# Substitutions at the interface between an antibody Fv and ThiS

The target is the thiamine biosynthesis protein ThiS from Methylophaga.

Target sequence: MQIILNEKSEIFAKDMTLDEVLTQAQLNTGCFVAVVNGVVVPKTALQQYRLHEGDRIEILSPITGG

Starting Fv, with heavy chain (HC) and light chain (LC) each numbered sequentially: VH: QVQLQQSGAELARPGASVKLSCKASGYTFTDDIMQWLKQRPGQGLEWIGAIYPKTDLTKFTQKFKDKATLTADKSSTTAYMQLSSLASEDSAVYYCARQTNTRDGEMYWGQGTTLTVSS VL: QAVVTQESALTTSPGETVTLTCRSSTGAITGGNFVNWVQEKPDHLFTGLIGGTSSRMPGVPARFSGSLIGDKAALIITGAQTEDEAIYFCALDLVSSWVFGGGTKLTVL

The predicted pose of the binder on its target:
């Protein structure tokens, strides 16, 4: 599954949830806001949020920004 | 039965280019990732990069970004790696490996292609 | 730069249980990491054993298992056999790259 993560195209396994993608990419540490296709995803929904080919993910964090 | 058949041994001069092939069968070629790896004698495995044939997205380790080019021909289910500006350190065995596009990420290996770069 | 570290060599005997480990310089290996275990036999014969940290590939003998132990990934061979003498690599998917360990030479005497 091809995903755009913080403006970079990345490859993740099919059927991964947003929580799993963020864990593998080490982007789930500390305070952050997850935005998928322009829509904020609450932290309580990360484990249930299913991703699809071409989804655009932005992770906003004071330490990992940029 | 998954099979990855790699092209035969190559002998090349410094400065030349070589194109290695990996013919895949036994699975849907566009569904999974094709990985490429390098092994020099007495050294471990080194990841070169990957291609996702469904989209032709390629990824490379920084070391190989300007050395290797990955392509895939969906009609022949064949992946290719071109190595440019060959030098003695490019002498190695090169592997393609199919990785399933699942959480298990199962790896199925080709037999390897030996490249020798000699003056 | 992530470094994956494995034991350089281990010796065991037929019938014994042996554990090979895989450690990452980036921190503890967790359930969110995908760890592969691969066997190399002469001449350059590579066979995938474990994917997804703990999932045994089809056709791999049941004596091979993968798990997390503490902050490391582990390949466990329960009842080692003489044919298990090989080099074993772990690989860690860090999204931007795959990082392979240096390999563990297992000798079965």
């Amino acid at each position: 599954m091809q995903i755009i993560l913080n403006e970079k195209s990345e490859i993740f396994a099919k059927d991964m949830t947003l929580d799993e993608v963020l864990t593998q990419a080490q982007l789930n540490t500390g305070c952050f806001v997850a935005v998928v296709n322009g829509v904020v995803v609450p932290k309580t929904a990360l484990q249930q949020y299913r991703l699809h080919e071409g989804d655009r993910i932005e992770i906003l964090s004071p330490i990992t920004g940029g | 039965q998954v099979q990855l058949q790699q092209s035969g041994a190559e002998l090349a001069r410094p400065g030349a280019s070589v194109k290695l092939s990996c013919k895949a069968s036994g699975y849907t070629f566009t569904d999974d990732i094709m990985q490429w790896l390098k092994q020099r004698p007495g050294q471990g495995l080194e990841w070169i990069g990957a291609i996702y044939p469904k989209t032709d997205l390629t990824k490379f380790t920084q070391k190989f970004k300007d050395k290797a080019t990955l392509t895939a021909d969906k009609s022949s289910t064949t992946a290719y790696m071109q190595l440019s500006s060959l030098a003695s350190e490019d002498s190695a065995v090169y592997y393609c490996a199919r990785q399933t596009n699942t959480r298990d990420g199962e790896m199925y290996w080709g037999q390897g292609t030996t490249l020798t770069v000699s003056s | 730069q992530a470094v994956v570290t494995q034991e350089s060599a281990l010796t065991t005997s037929p019938g014994e249980t042996v554990t090979l480990t895989c450690r990452s310089s980036t921190g503890a290996i967790t359930g969110g990491n995908f760890v592969n275990w691969v066997q190399e036999k002469p001449d350059h014969l590579f066979t995938g054993l474990i994917g997804g940290t703990s999932s045994r590939m089809p056709g791999v003998p049941a004596r091979f298992s993968g798990s997390l132990i503490g902050d490391k990934a582990a390949l466990i061979i329960t009842g080692a056999q003489t044919e298990d003498e090989a080099i074993y690599f772990c690989a860690l998917d860090l999204v931007s790259s795959w990082v392979f360990g240096g390999g563990t030479k297992l000798t079965v005497l």

Every structure and every effect on binding described here comes from computation, and none has been measured.

## CDR-H2 and the target's N-terminal strands

The first candidate carries HC T55L, replacing a threonine that lies against target Q2 and forms a hydrogen bond with it. The substitution is predicted to be severely damaging. The variant cannot be placed reliably on the target, so its contacts are unknown, but leucine lacks a hydroxyl and may leave Q2 short of a polar partner.

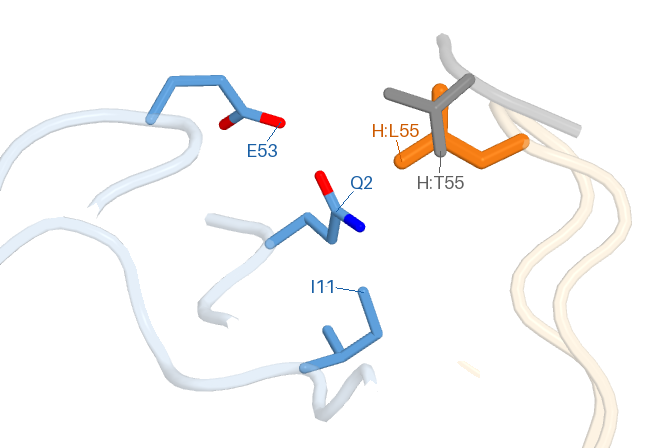
HC T55L is shown near target Q2, I11 and E53, with the old side chain in gray, the new one in orange and target residues in blue. In every panel, a dashed line is a polar contact in that particular model; the text counts only contacts that most of the models share.

HC L57N alters a nearby leucine that rests on target Q2, S9 and I11. By the model, this candidate is less likely to bind than the starting design, which remains the incumbent, the best design so far. No dependable binding geometry emerges. A smaller, polar side chain plausibly gives up some hydrophobic contact with I11.

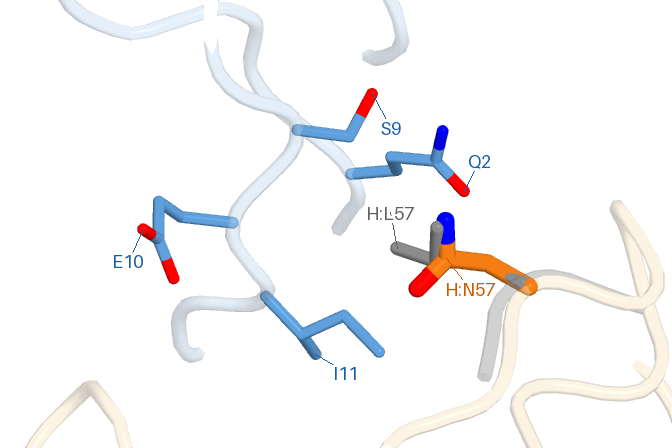
HC L57N is shown beside target Q2, S9, E10 and I11.

## CDR-H3 and its neighbouring loops

The next candidate combines HC L57M, at the same leucine, with HC R103D. The arginine forms a salt bridge with target E20, leans on target D15 and hydrogen-bonds to its backbone, although it also lies near the positive charge of target R50. The modelled interaction gets much weaker, and the pose is uncertain. Placing a carboxylate near D15 and E20 is a likely cause, though the methionine may contribute.

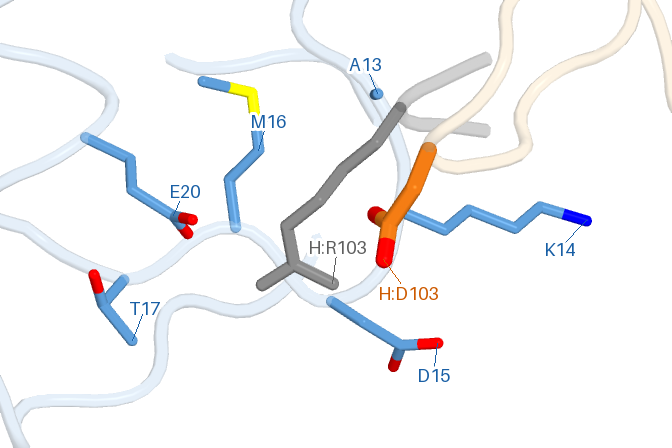
HC R103D is laid onto the earlier pose, near target D15, M16 and E20.

HC N101Y and HC R103V change that arginine together with an asparagine that hydrogen-bonds to the backbone of target M1 and K14. The main chain of HC N101 also bonds to that of K14. The pair is predicted to be highly damaging. There is no trustworthy structure to inspect, but valine cannot form the salt bridge, and tyrosine may be too bulky for a site so close to the target backbone.

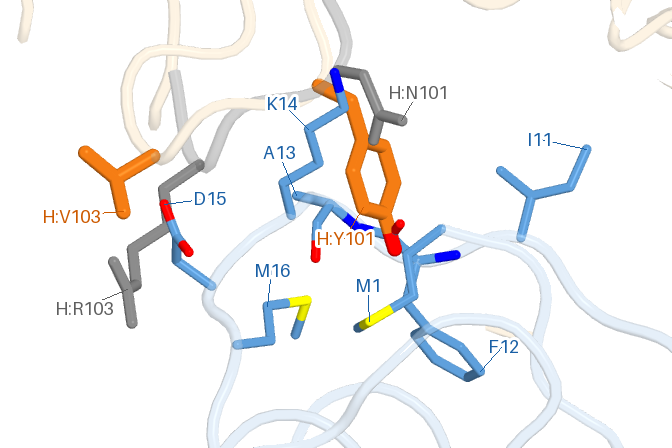
HC N101Y and HC R103V are superposed on the earlier pose, with target M1, K14 and D15 among the residues drawn.

HC N101G with HC R103N addresses the same backbone bonds and salt bridge with different replacements. This candidate is far less likely to bind, by the model, and its position on the target is unresolved. Both new residues are smaller than the originals, so crowding is an unlikely explanation here. Loss of specific polar contacts would fit both double substitutions.

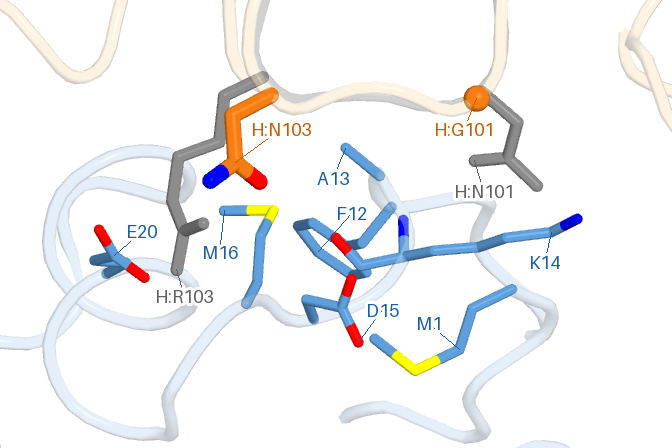
HC N101G and HC R103N appear on the earlier pose near target M1, K14, D15 and E20.

HC N101A alone removes the amide that reaches the backbone of target M1 and K14, leaving the arginine in place. The modelled interaction weakens sharply, and the starting design is still the incumbent. Although no reliable pose results, this candidate isolates HC position 101. Alanine can still make main-chain hydrogen bonds, which suggests that the asparagine side chain itself matters in this setting.

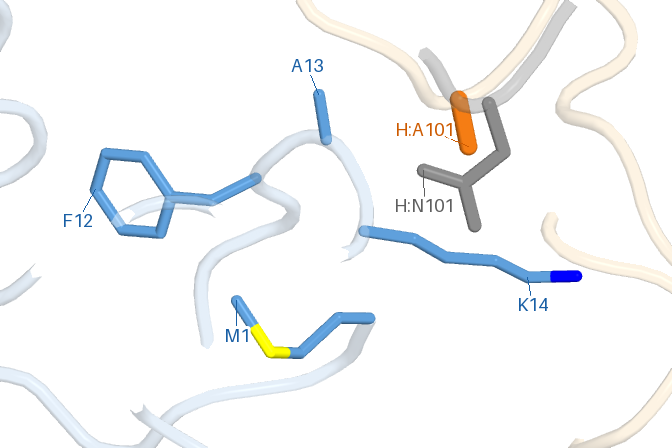
HC N101A is overlaid on the earlier pose beside target M1, F12, A13 and K14.

HC Q99E changes a CDR-H3 glutamine that has no persistent contact with the target. The substitution is predicted to be advantageous, and the candidate becomes the incumbent. The glutamate has no persistent contact either, so direct contacts do not explain the gain. A longer-range electrostatic effect or a shift in the loop is possible.

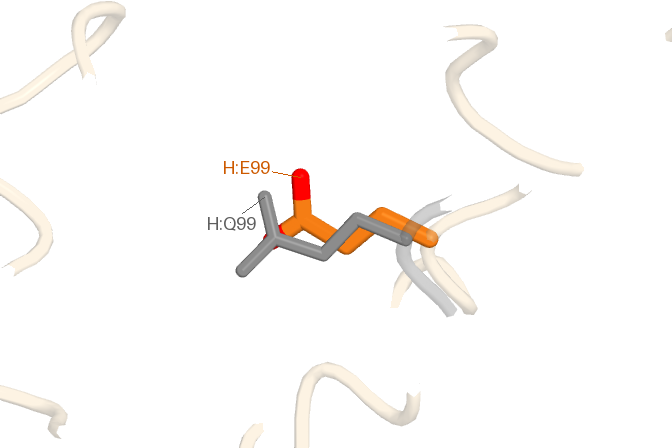
HC Q99E is shown with no target residue close enough to be drawn.

## Light-chain and heavy-chain contacts across the strands and helix

With HC E99 carried forward, LC S96Q lengthens a CDR-L3 serine that only grazes target E10. The model makes this candidate less likely to bind than the incumbent. The glutamine brushes target K8 as well as E10 but engages neither firmly. These contacts explain little, though a longer, flexible side chain may cost more to accommodate than it returns.

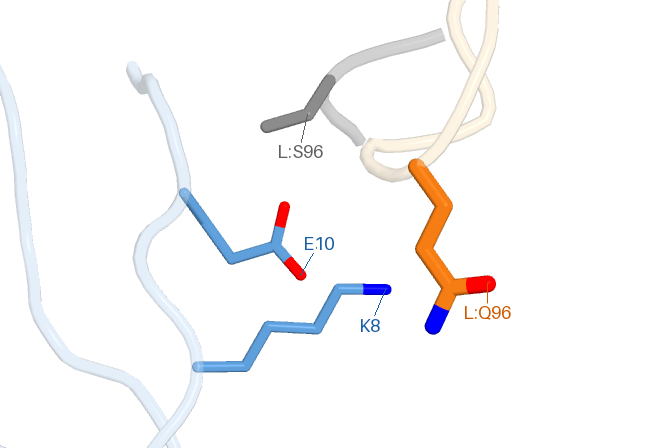
LC S96Q is shown near target K8 and E10, with the old binder laid onto the new pose.

Another candidate pairs HC R103V with LC G32T. In the incumbent, the arginine keeps its salt bridge to target E20, while the CDR-L1 glycine lightly touches target T23 and Q24 on the helix. The predicted damage is large, and the complex has no well-defined arrangement. The missing salt bridge and added bulk against the helix are both plausible causes, and they cannot be separated.

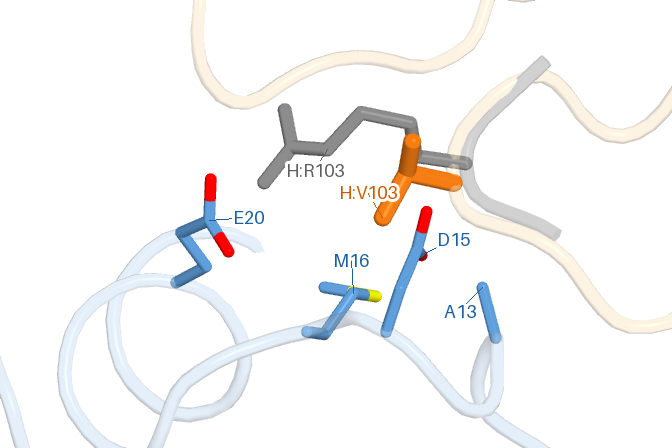
HC R103V is placed on the earlier pose near target A13, D15, M16 and E20.

HC L57N is then made in the design containing HC E99, where the leucine still covers target Q2, S9 and I11. The modelled interaction gets much weaker. This time a structure can be read: the asparagine touches only Q2, and HC K59 comes into contact with I11. The lysine apparently does not make up for the leucine's lost coverage of the strands.

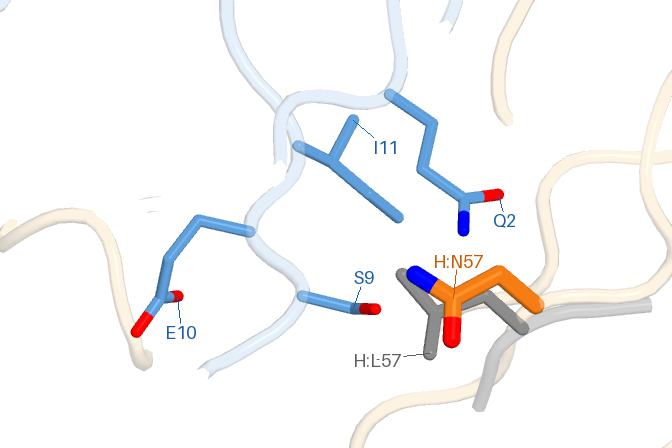
HC L57N is drawn with target Q2, S9, E10 and I11.

HC R103K and LC V95T are both chemically conservative. The arginine pairs with target E20, and the CDR-L3 valine nestles among target E10, F12, Q24 and A25, where strand meets helix. Together the substitutions leave the Fv far less likely to bind, by the model, with no credible pose. Lysine keeps the charge but not the reach or hydrogen-bonding geometry of arginine, while threonine keeps valine's shape but would bring a hydroxyl near nonpolar F12 and A25. Either difference could be responsible.

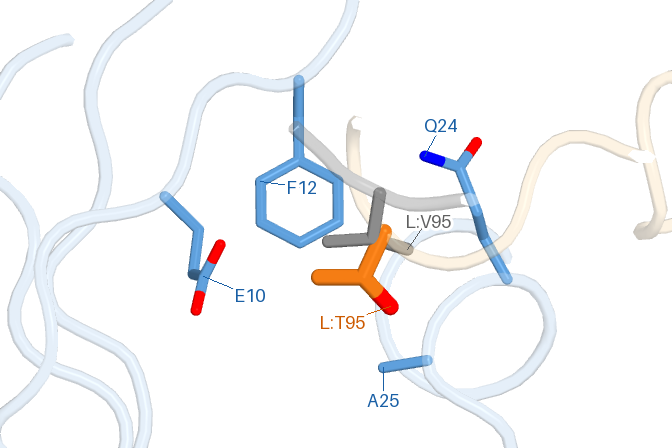
LC V95T is shown among target E10, F12, Q24 and A25.

HC K54D reverses the charge of a CDR-H2 lysine at the fringe of target E53, and the accompanying HC R103G removes the side chain that pairs with target E20. This combination is predicted to be strongly damaging, so the incumbent stands. New contacts cannot be assigned. Aspartate may repel E53, and glycine may loosen CDR-H3 in addition to forfeiting the salt bridge.

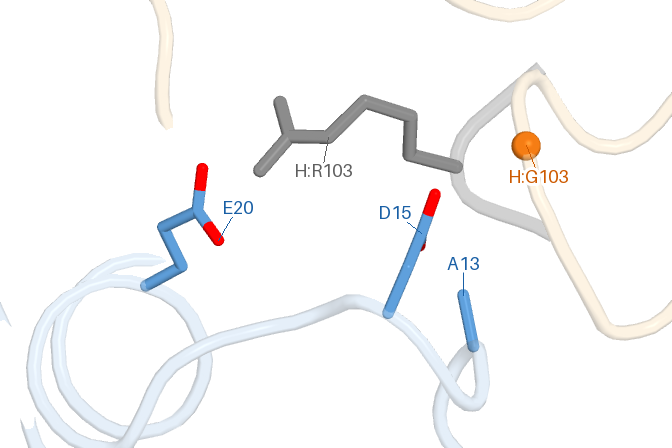
HC R103G is mapped onto the earlier pose beside target A13, D15 and E20.

The next candidate joins HC G105S to LC D93Q. The CDR-H3 glycine makes no lasting target contact, and the CDR-L3 aspartate only just reaches target Q24 in the incumbent. The modelled interaction gets stronger, and both substitutions pass into a new incumbent. LC Q93 lies against Q24 and hydrogen-bonds to it, whereas HC S105 has no regular partner on the target. Elsewhere, HC N101 gains contact with target K14, and LC F34 loses contact with Q24. The longer, neutral glutamine may suit the helix surface better, but neither substitution is tested alone.

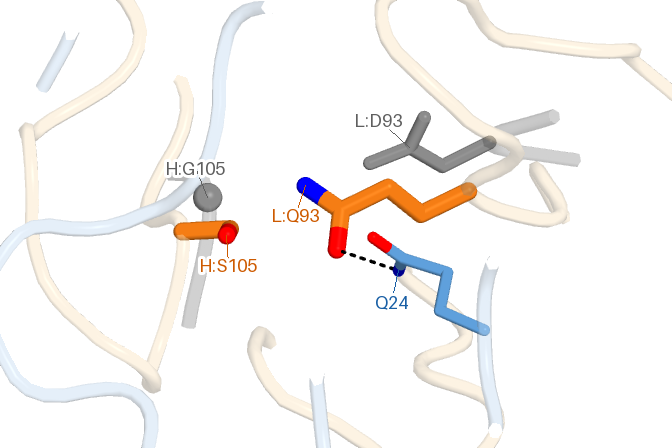
LC D93Q and HC G105S are shown with target Q24.

## CDR-H1 and CDR-H2 around target Q2 and I11

HC I33L and HC L57F reshape the hydrophobic cover of the strands. The CDR-H1 isoleucine sits on target I11, and the leucine spans target Q2, S9 and I11. By the model, the candidate is less likely to bind. Both new residues keep those partners, and HC Y52 also reaches I11, but HC K59 loses its hydrogen bond to the S9 backbone and its close fit against target E10. The altered shapes may displace this lysine, offsetting any benefit from extra nonpolar surface.

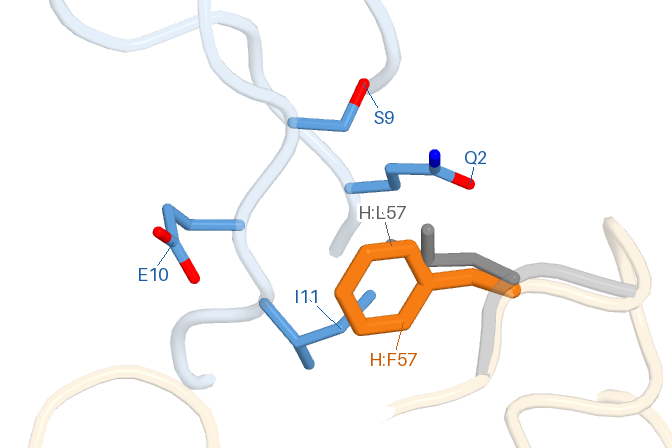
HC L57F is shown against target Q2, S9, E10 and I11.

HC T55L is now made in the current incumbent, whose threonine still touches and hydrogen-bonds to target Q2. The substitution is predicted to be damaging and is not kept. Leucine retains the contact but not the bond. HC Y52 also loses contact with Q2, and HC R103 loses a backbone hydrogen bond with target D15, while HC K59 meets target I11 and is no longer close to the like-charged target K8. Poorer engagement of Q2 probably contributes to the loss.

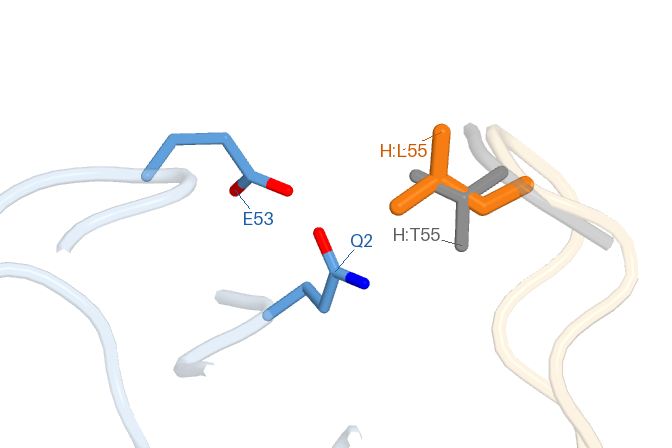
HC T55L is drawn near target Q2 and E53.

HC T55L and HC L57N are then made together, replacing both the threonine bonded to target Q2 and the leucine lying across target Q2, S9 and I11. The modelled interaction gets stronger, and this candidate becomes the incumbent. HC L55 rests against Q2, while HC N57 hydrogen-bonds to Q2 and S9 and stays in contact with I11. HC I33 extends to target F12 and A13, and HC Y52 gains I11. HC K59 is no longer near target K8 and loses its close fit against target E10, and HC N101 loses its bond to the target M1 backbone.

The two positions appear to exchange roles, with asparagine taking over hydrogen bonding to Q2 and the new leucine restoring nonpolar surface to the loop. This would explain why each substitution is unfavorable alone, although HC L57N is tried singly only in earlier incumbents.

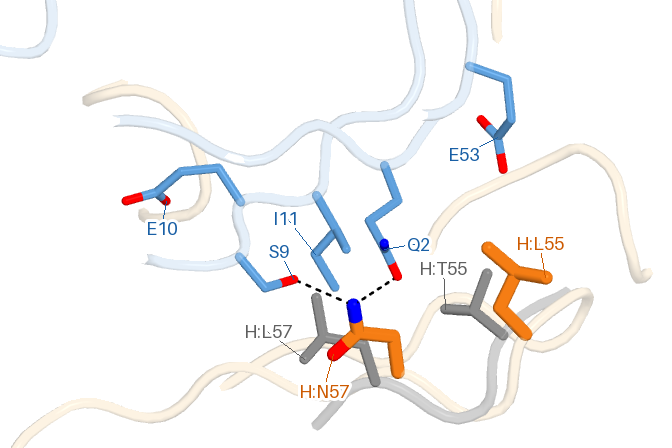
HC T55L and HC L57N are shown with target Q2, S9, E10, I11 and E53.

## The interface as a whole

The best design carries HC T55L, L57N, Q99E and G105S together with LC D93Q. By the model, it is far more likely to bind than the starting Fv, and its interface is predicted with confidence.

Final sequence: VH: QVQLQQSGAELARPGASVKLSCKASGYTFTDDIMQWLKQRPGQGLEWIGAIYPKLDNTKFTQKFKDKATLTADKSSTTAYMQLSSLASEDSAVYYCARETNTRDSEMYWGQGTTLTVSS VL: QAVVTQESALTTSPGETVTLTCRSSTGAITGGNFVNWVQEKPDHLFTGLIGGTSSRMPGVPARFSGSLIGDKAALIITGAQTEDEAIYFCALQLVSSWVFGGGTKLTVL

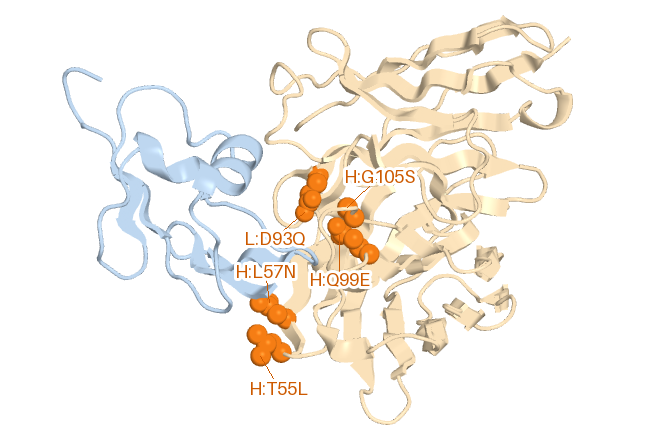
The final complex is shown with the target in pale blue, the binder in pale orange and the side chains that differ from the start as orange spheres.

Along the target's strands, the predictions favor nonpolar cover for I11 combined with hydrogen-bonding partners for Q2 and S9. HC I33 and Y52 supply much of the cover, and the tyrosine also bonds to target E53. HC positions 55 and 57 fare best as a pair with one polar and one aliphatic side chain, preferably L55 with N57. Target E10 receives a salt bridge from HC K59 and a hydrogen bond from the small LC S96.

In the loop that follows, target K14 is surrounded by an acidic partner, HC E99, the hydrogen-bonding HC S105 and LC Q93, and the aromatic LC F34. The contacts of the three substituted residues with K14 appear in the final model but not when they are introduced, so they need not explain the earlier gains. At the helix, the favored designs keep HC R103 opposite target E20, a neutral glutamine at LC 93 against target Q24, and the compact, nonpolar LC V95 by target F12 and A25.

The predictions argue against replacing HC R103, even with lysine, with the caveat that it is never changed alone. They also favor keeping HC N101, although its early backbone bonds are not prominent in the final interface. Other changes to avoid are glutamine at LC 96, the combination of HC L33 and F57, and either half of the exchange at HC 55 and 57 without the other.